Scientist: The target is a PIN domain nuclease from the Patescibacteria group.
Target sequence: MVKSKRYLLDTHIFIWWLSDDPRLSTSYRKILTQGENTVYLSIASIWEMYLKQESGKLKFPKELEKIIGKTGFVLLPISFTHLSRLSQLPKLHKDPFDRILIAQAQVEKLVFITDDKKIRQYL
Starting binder: MSEEERRERLEREWEELRPFLRRNFTPEQVDEFLFFMQMIVDDLEDDPEDDEDIRLAEILRRNRRIIQ

Computed backbone of the complex, before any changes:
């Protein structure tokens, strides 16, 4: 199954998807809507969104949980295995939310969907 | 908006996250998430790069207490 893959969303990719933002590439939109793909959304990304809403940098719909349920995206918890991998990452990237997502992608062997070139150095 | 009104709104928003987490994750998974939040707070307080790191640590510390 060459086209059926397991993906992990970067927080900004999910935010762009929610808002139908044109910055989200057509290729990524296809991946996210293709029913054969498994797309994970980390608890870390949900938490980051609440932080951005607290700072006034983001407004997202009240029905976020219901919307996620309709997407078919799989919620991904953080485990101590992920935290162990996080502690082993070189400190090339400073954002702790990006770093835990990278660790999760490595441990779970997920293809990380991101537009950040610096993050690709880990992949 | 007054500081008190802003604080109350923010606490209400964070209180909505707690039941979201508890509906979708086991108590053990929520505990692991809370541990992660504390690791971030500790890292930011031990080695801040700028004032935004210090402010973020304060926000995270308060919000972790709300989720508990």
């Amino acid at each position: 199954m060459v086209k059926s893959k397991r993906y992990l969303l970067d927080t900004h990719i999910f935010i762009w998807w929610l808002s139908d933002d044109p910055r989200l590439s057509t290729s990524y939109r296809k991946i996210l809507t293709q029913g054969e793909n498994t797309v994970y959304l980390s608890i870390a990304s949900i938490w980051e969104m609440y932080l951005k809403q607290e700072s006034g940098k983001l407004k997202f719909p009240k029905e976020l949980e219901k919307i996620i349920g309709k997407t078919g995206f799989v919620l991904l918890p953080i485990s101590f295995t992920h935290l162990s991998r996080l502690s082993q990452l070189p400190k090339l990237h400073k954002d702790p939310f990006d770093r835990i997502l990278i660790a999760q992608a490595q441990v779970e062997k997920l293809v990380f969907i991101t537009d950040d070139k610096k993050i690709r150095q880990y992949l | 908006m007054s500081e008190e009104e802003r604080r109350e709104r923010l606490e209400r928003e964070w209180e909505e996250l707690r039941p979201f987490l508890r509906r979708n994750f086991t108590p053990e998974q929520v505990d692991e998430f809370l541990f992660f939040m504390q690791m971030i707070v500790d890292d930011l307080e031990d080695d801040p790069e700028d004032d935004e790191d210090i402010r973020l640590a304060e926000i995270l510390r308060r919000n972790r207490r709300i989720i508990q």
The structures and every binding effect discussed here are computed, not measured, so read them as model predictions rather than experimental findings.
The first mutant is F36L, in helix 2 of the binder. How does it fare?

Colleague: Predicted affinity falls sharply, so the starting design stays the incumbent. The binder's Phe36 touches the target's Trp47, Ile78, Leu83, Leu86 and Ile100. Leu36 keeps all of these except Leu86, and elsewhere Phe20 loses the target's Ile68. The smaller, non-aromatic side chain probably covers this hydrophobic patch less fully.

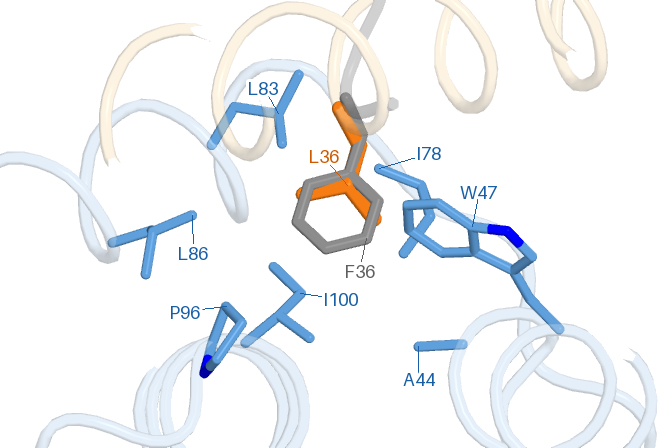
Close-up of F36L, with the old side chain in gray, the new one in orange and target residues including Trp47, Leu83 and Leu86 in blue. Throughout, dashed lines are the polar contacts of just the one model drawn; the description keeps to bonds found in a majority of the models.

Scientist: Next is E32P/F35V, also in helix 2.

Colleague: It underperforms the incumbent in silico and is dropped. Pro32 keeps Glu32's contacts with the target's Ser79 and Phe80 and adds Ile78, while Val35 still meets Phe80 and Leu83, as Phe35 did. Elsewhere, Phe36 gains Phe97, Met39 loses Leu83, and Asn63 loses its H-bond to Glu54. Valine's smaller surface may contribute, but the pair can't be separated.

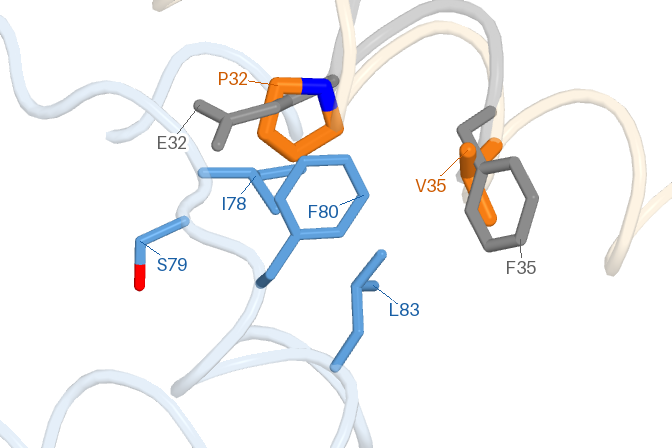
Close-up of E32P/F35V beside the target's Ile78, Ser79, Phe80 and Leu83.

Scientist: What about L17H, in helix 1?

Colleague: This mutation is predicted to diminish binding by a wide margin, and the incumbent stands. His17 still touches the target's Tyr50, as Leu17 does. Nearby, Trp14 loses Leu51 and Phe20 loses Ile68. Histidine's greater polarity may suit this spot less well than leucine.

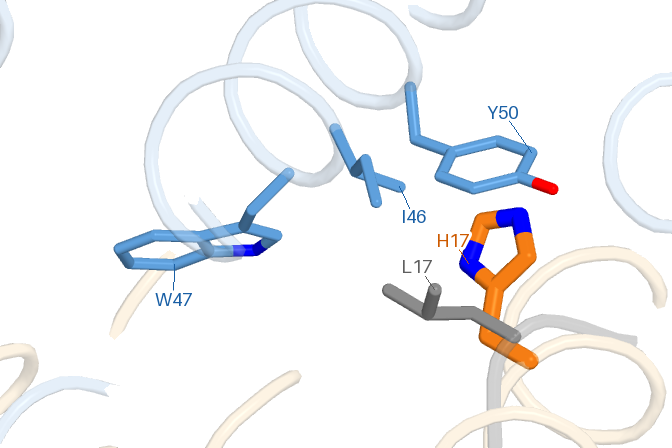
Close-up of L17H with the target's Ile46, Trp47 and Tyr50.

Scientist: And M37F, back in helix 2?

Colleague: Predicted affinity falls, so Met37 remains. Both the old methionine and the new phenylalanine rest against the target's Trp47, and no other contact changes. The contact list therefore doesn't explain the loss; perhaps the bulkier, more rigid ring fits less well than a flexible methionine.

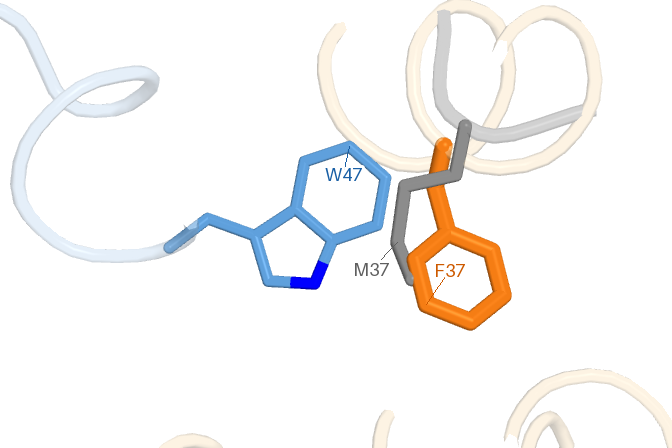
Close-up of M37F next to the target's Trp47.

Scientist: F36T/I40D changes two helix 2 positions at once. What does it do?

Colleague: It falls far behind the incumbent in silico and goes no further. Phe36 has its five hydrophobic partners on the target, and Ile40 touches Trp47 and Pro96. The model can't place this mutant reliably on the target, so there are no new contacts to compare. Putting a polar and a charged side chain among hydrophobic residues is a plausible cause, though neither mutation is isolated.

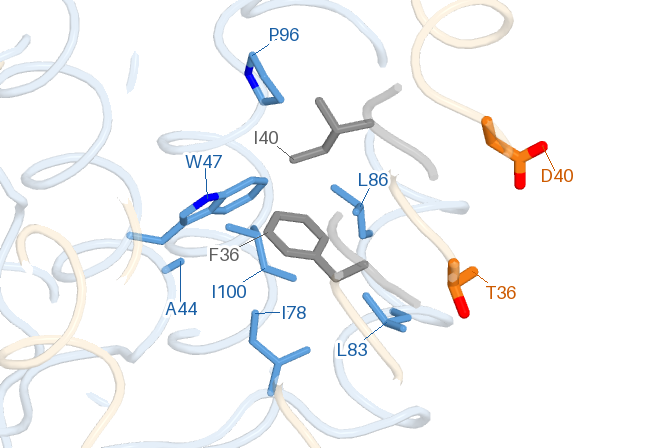
Close-up of F36T/I40D laid onto the earlier design's pose, with target residues including Trp47, Leu83 and Pro96.

Scientist: Now helix 1 again, with F20Y/L21T.

Colleague: The mutant is predicted to diminish binding severely, and the incumbent is unchanged. Phe20 touches the target's Ile46, Glu65, Ile68 and Leu75, and Leu21 touches Ile43. Once more the mutant's placement is too uncertain to read. Both mutations bring a hydroxyl into mostly hydrophobic surroundings, which may be costly, but their shares are unknown.

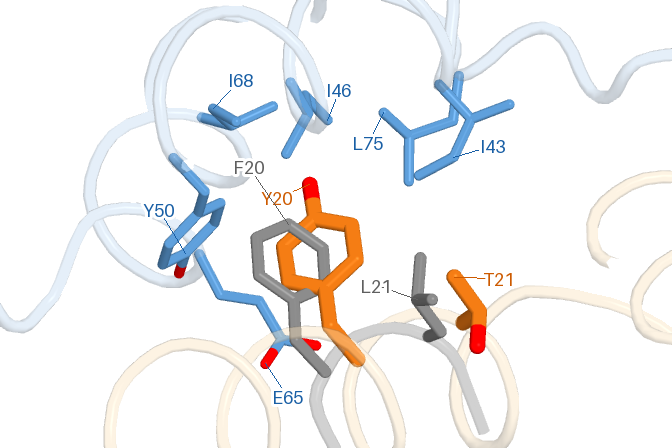
Close-up of F20Y/L21T with target residues including Ile43, Glu65, Ile68 and Leu75.

Scientist: Then Q29E/N63M, one mutation in helix 2 and one in helix 3?

Colleague: This one outperforms the incumbent in silico and replaces it, so both mutations carry forward. Glu29 keeps Gln29's contact with the target's Pro77. Met63 trades Asn63's H-bond to Glu54 for contact with Trp47. Elsewhere, Leu10 switches from Glu54 to Gln53, Glu16 gains Pro61, and Trp14 loses Trp47 and Leu51. A hydrophobic methionine plausibly suits Trp47, though the gain belongs to the pair.

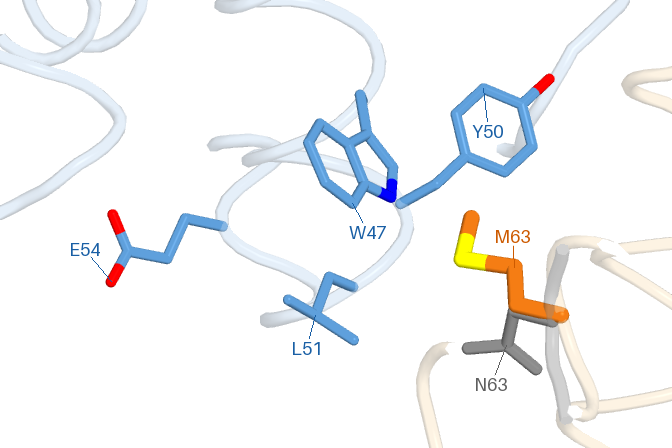
Close-up of N63M with the target's Trp47, Tyr50, Leu51 and Glu54.

Scientist: On that new incumbent, what does L60T in helix 3 do?

Colleague: It is predicted to boost binding, and Thr60 is carried forward. Threonine keeps leucine's contact with the target's Trp47 but gives up Leu51. Elsewhere, Leu10 and Trp14 gain Glu54 and Phe33 gains Ile78, while Glu16 loses Pro61 and Met39 loses Leu83. This mixed exchange doesn't clearly explain the improvement.

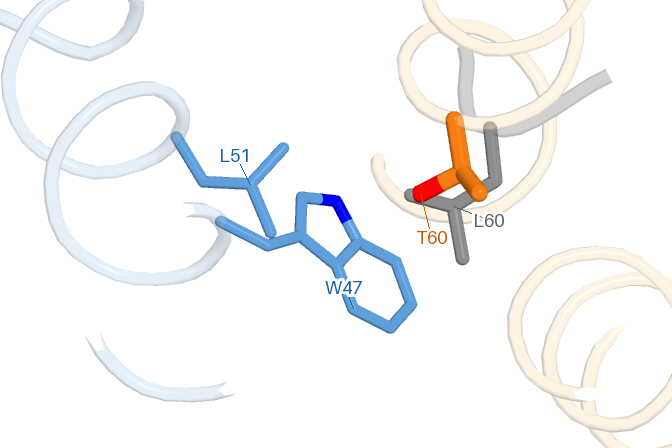
Close-up of L60T beside the target's Trp47 and Leu51.

Scientist: F36L returns here, paired with T60V. Does the new background matter?

Colleague: Predicted affinity stays about level, so the incumbent is kept. Leu36 retains Phe36's present contacts with the target's Trp47, Ile78, Leu83 and Ile100, and Val60 retains Trp47. Around them, Trp14 gains a side-chain H-bond to the backbone of Tyr50 but loses Glu54, Glu32 gains Ile78, and Met39 gains Leu83. Arg55 loses its salt bridge with Glu54, and Leu56 loses Leu51. Val60 or the changed background may offset the cost seen earlier for Leu36; nothing here tells which.

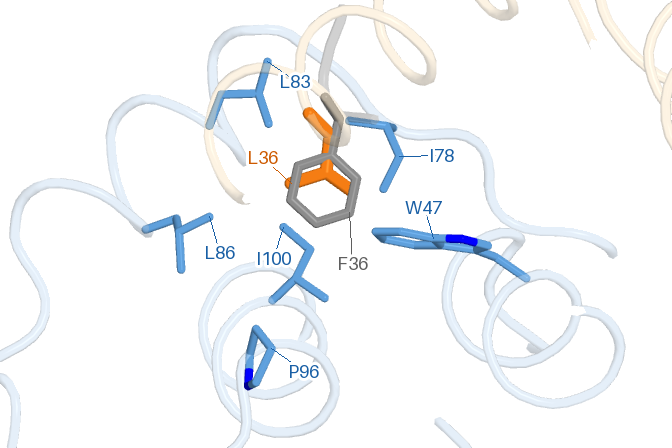
Close-up of F36L with target residues including Trp47, Ile78, Leu83 and Ile100.

Scientist: How about L17F/E32N, spanning helices 1 and 2?

Colleague: It roughly ties with the incumbent in silico and isn't adopted. Phe17 keeps the target's Tyr50 and adds Ile46 and Trp47. Asn32 swaps Glu32's contacts with Ser79 and Phe80 for a side-chain H-bond to the backbone of Ile78. Phe36 gains Leu86, Met39 gains Leu83 and Ile40 gains Pro96, but Phe33 loses Ile78 and Phe35 loses Phe80. These gains and losses may simply cancel.

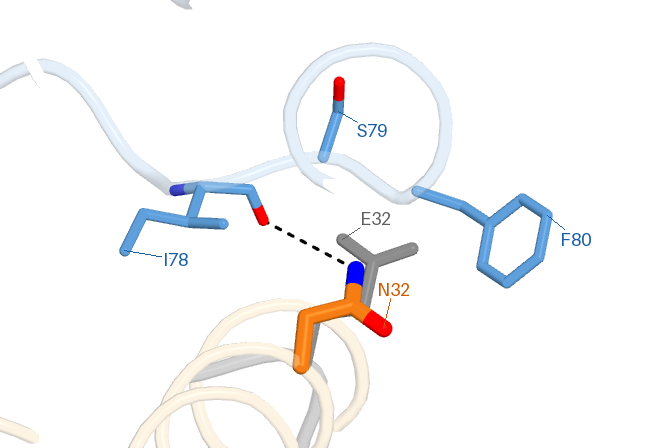
Close-up of E32N with the target's Ile78, Ser79 and Phe80.

Scientist: And L10I/F33Y, again across those two helices?

Colleague: Predicted affinity drops heavily, and the incumbent holds. Ile10 keeps the target's Glu54 but loses Gln53, while Tyr33 keeps all of Phe33's partners: Ile43, Trp47 and Ile78. Met39 even gains Leu83. So few lost contacts don't account for so large a fall. Tyrosine's added hydroxyl may sit poorly among hydrophobic residues, but Ile10 could share the blame.

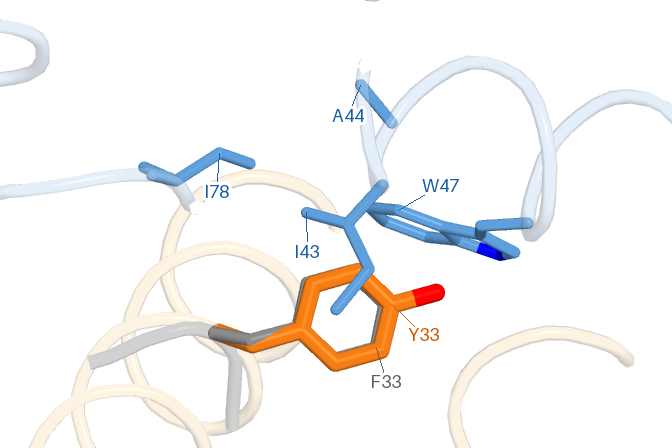
Close-up of F33Y with the target's Ile43, Ala44, Trp47 and Ile78.

Scientist: F35E/M63N puts a charge in helix 2 and an asparagine back in helix 3. What follows?

Colleague: The mutant underperforms in silico, so Phe35 and Met63 stay. Glu35 loses the target's Phe80 and only grazes Leu83. Asn63 has only marginal contact with Trp47, Leu51 and Glu54, where Met63 meets Trp47, Tyr50 and Leu51 firmly. Phe33 also loses Ile78, Ile59 loses Glu54, and Arg55 loses its salt bridge with Glu54. Gains by Trp14 at Leu51, Phe36 at Leu86 and Met39 at Leu83 don't compensate. Both sites probably favor hydrophobic side chains.

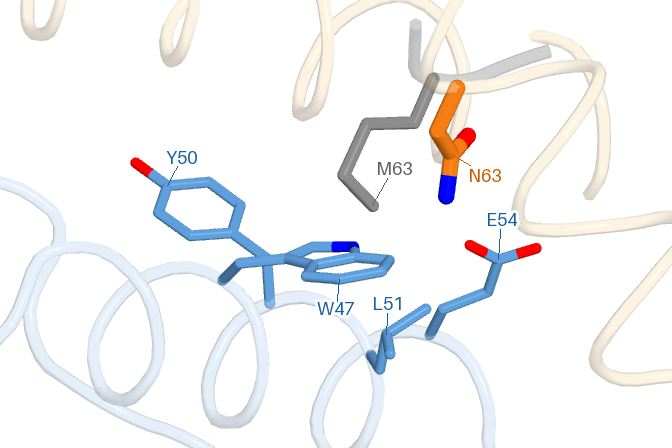
Close-up of M63N with the target's Trp47, Tyr50, Leu51 and Glu54.

Scientist: What of I40V/L44W, both in helix 2?

Colleague: Predicted affinity rises, and this mutant becomes the incumbent with both mutations. Val40 keeps the target's Trp47 and adds Pro96. Leu44 has no lasting target contact, whereas Trp44 reaches Trp47, Pro96 and Phe97. Phe36 gains Leu86 and Met39 gains Leu83, against losses of Phe33 to Ile78, Leu56 to Leu51, and Glu49's salt bridge with Lys94. The large aromatic Trp44 likely helps by adding hydrophobic contact, though Val40 arrives with it.

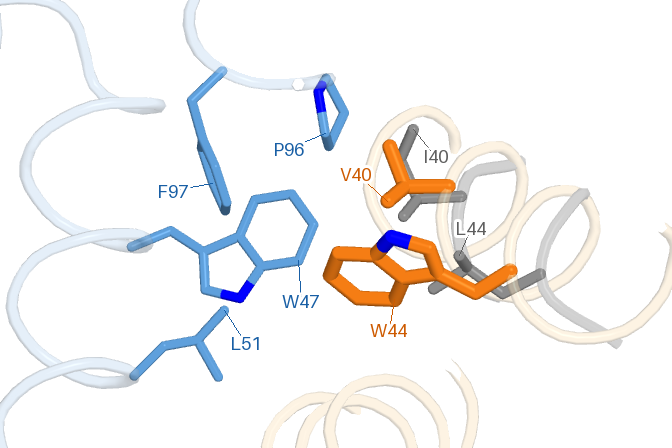
Close-up of I40V/L44W with the target's Trp47, Leu51, Pro96 and Phe97.

Scientist: Would a second tryptophan nearby add more? The mutant is F33G/D43W.

Colleague: It is predicted to diminish binding, and neither mutation is kept. Trp43 does gain the target's Lys91, Pro96 and Arg99, where Asp43 has no stable contact. But Gly33 merely brushes Trp47 and Ile78, losing Phe33's firm hold on Ile43 and Trp47. Val40, Trp44 and Thr60 all lose Trp47 too. Phe36 gains Phe97, Phe25 gains Leu76, and Glu13 gains a salt bridge with Lys62. Removing the Phe33 side chain probably costs more than Trp43 returns.

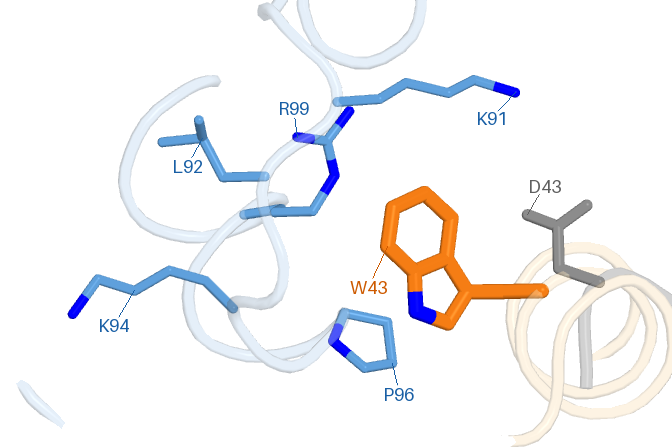
Close-up of D43W with target residues including Lys91, Pro96 and Arg99.

Scientist: W14L/E52W moves a tryptophan out of helix 1 and puts one into helix 3. How does that go?

Colleague: Badly: predicted affinity falls by a large margin, and the incumbent stays. Trp14 touches the target's Tyr50 and Glu54, while Glu52 makes only faint contact with Ser55 and Lys57. The mutant's pose is too uncertain to compare. Losing Trp14's large aromatic surface is a likely factor, but Trp52 isn't tested apart from it.

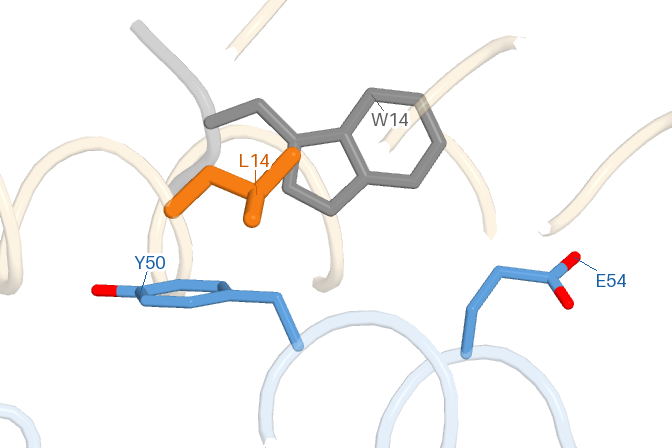
Close-up of W14L laid onto the earlier design's pose, with the target's Tyr50 and Glu54.

Scientist: E32P comes up again, now with N24H in helix 1.

Colleague: The mutant and the incumbent are about equal in silico, so the incumbent remains. His24 preserves Asn24's H-bond to the target's Glu65 and its contact with Leu75. Pro32 keeps Ser79 and adds Ile78 and Phe80. Phe25 gains Leu76 and Glu49 gains a salt bridge with Lys94, but Trp44 loses Pro96 and Phe97. That last loss may balance the gains.

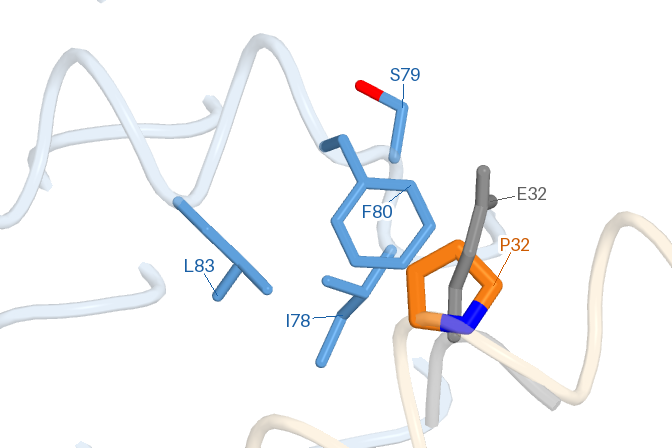
Close-up of E32P with the target's Ile78, Ser79, Phe80 and Leu83.

Scientist: And V40E/W44I, at the two positions changed together earlier?

Colleague: It is predicted to weaken binding greatly, and Val40 and Trp44 stay. Glu40 keeps the target's Pro96 but loses Trp47. Ile44 finds no lasting partner, giving up Trp47, Pro96 and Phe97. Leu10 loses Gln53, Trp14 loses Tyr50 and Phe36 loses Leu86. A charge at 40 and a smaller side chain at 44 both plausibly hurt, in unknown proportion.

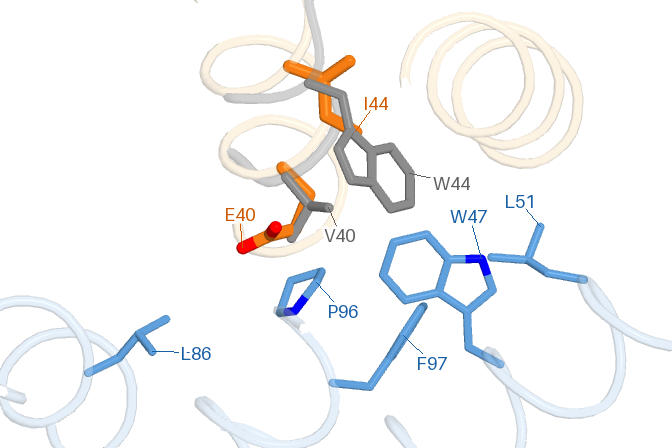
Close-up of V40E/W44I with target residues including Trp47, Pro96 and Phe97.

Scientist: Position 37 again: does M37I do any better than M37F did?

Colleague: No, it also underperforms the incumbent in silico, and Met37 stays. Ile37 still touches the target's Trp47, but Leu10 loses Gln53 and Met39 loses Leu83. Isoleucine is branched and less flexible than methionine, which may matter here, as rigidity may have for phenylalanine.

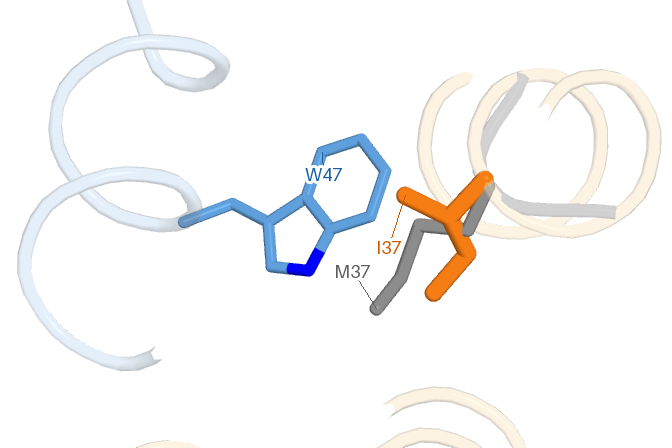
Close-up of M37I beside the target's Trp47.

Scientist: So which design is best overall, and what does this target want from a binder?

Colleague: The best is the incumbent carrying Q29E, N63M, L60T, I40V and L44W, predicted to bind far better than the start.
Final binder: MSEEERRERLEREWEELRPFLRRNFTPEEVDEFLFFMQMVVDDWEDDPEDDEDIRLAEITRRMRRIIQ

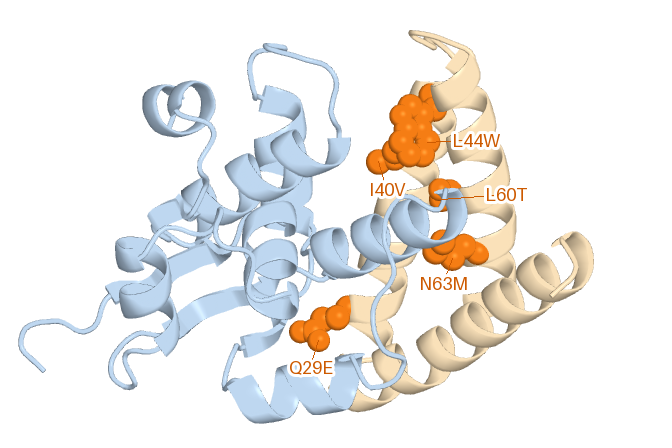
The whole final complex, with the target in pale blue, the binder in pale orange and the side chains that differ from the start as orange spheres.

The predictions favor a broad hydrophobic face centered on the target's Trp47. At 33, they favor phenylalanine over the tyrosine and glycine mutants, though both came with partners. Phe36 is best kept: leucine alone is costly, though tolerated beside Val60 in a later background. Phe20, Leu21 and Phe35 also look worth keeping, on evidence from paired mutations. Position 17 favors leucine over histidine and may accept phenylalanine.

Met37 beats both replacements, and Met63 looks better than asparagine, again from pairs. Trp14 and Trp44 appear to supply useful aromatic surface, with Val40 alongside. Thr60 is the caution against making everything greasier: there, threonine beats leucine.

At the rim, polar partners fit: Arg23 pairs with the target's Glu65, Arg55 with Glu54 and Asp47 with Lys94, though none of these three was mutated. Position 32 seems tolerant. What to avoid, on these predictions, is charge or added polarity at 20, 21, 35, 36 and 40, and trading away Phe33 for new contacts at the edge.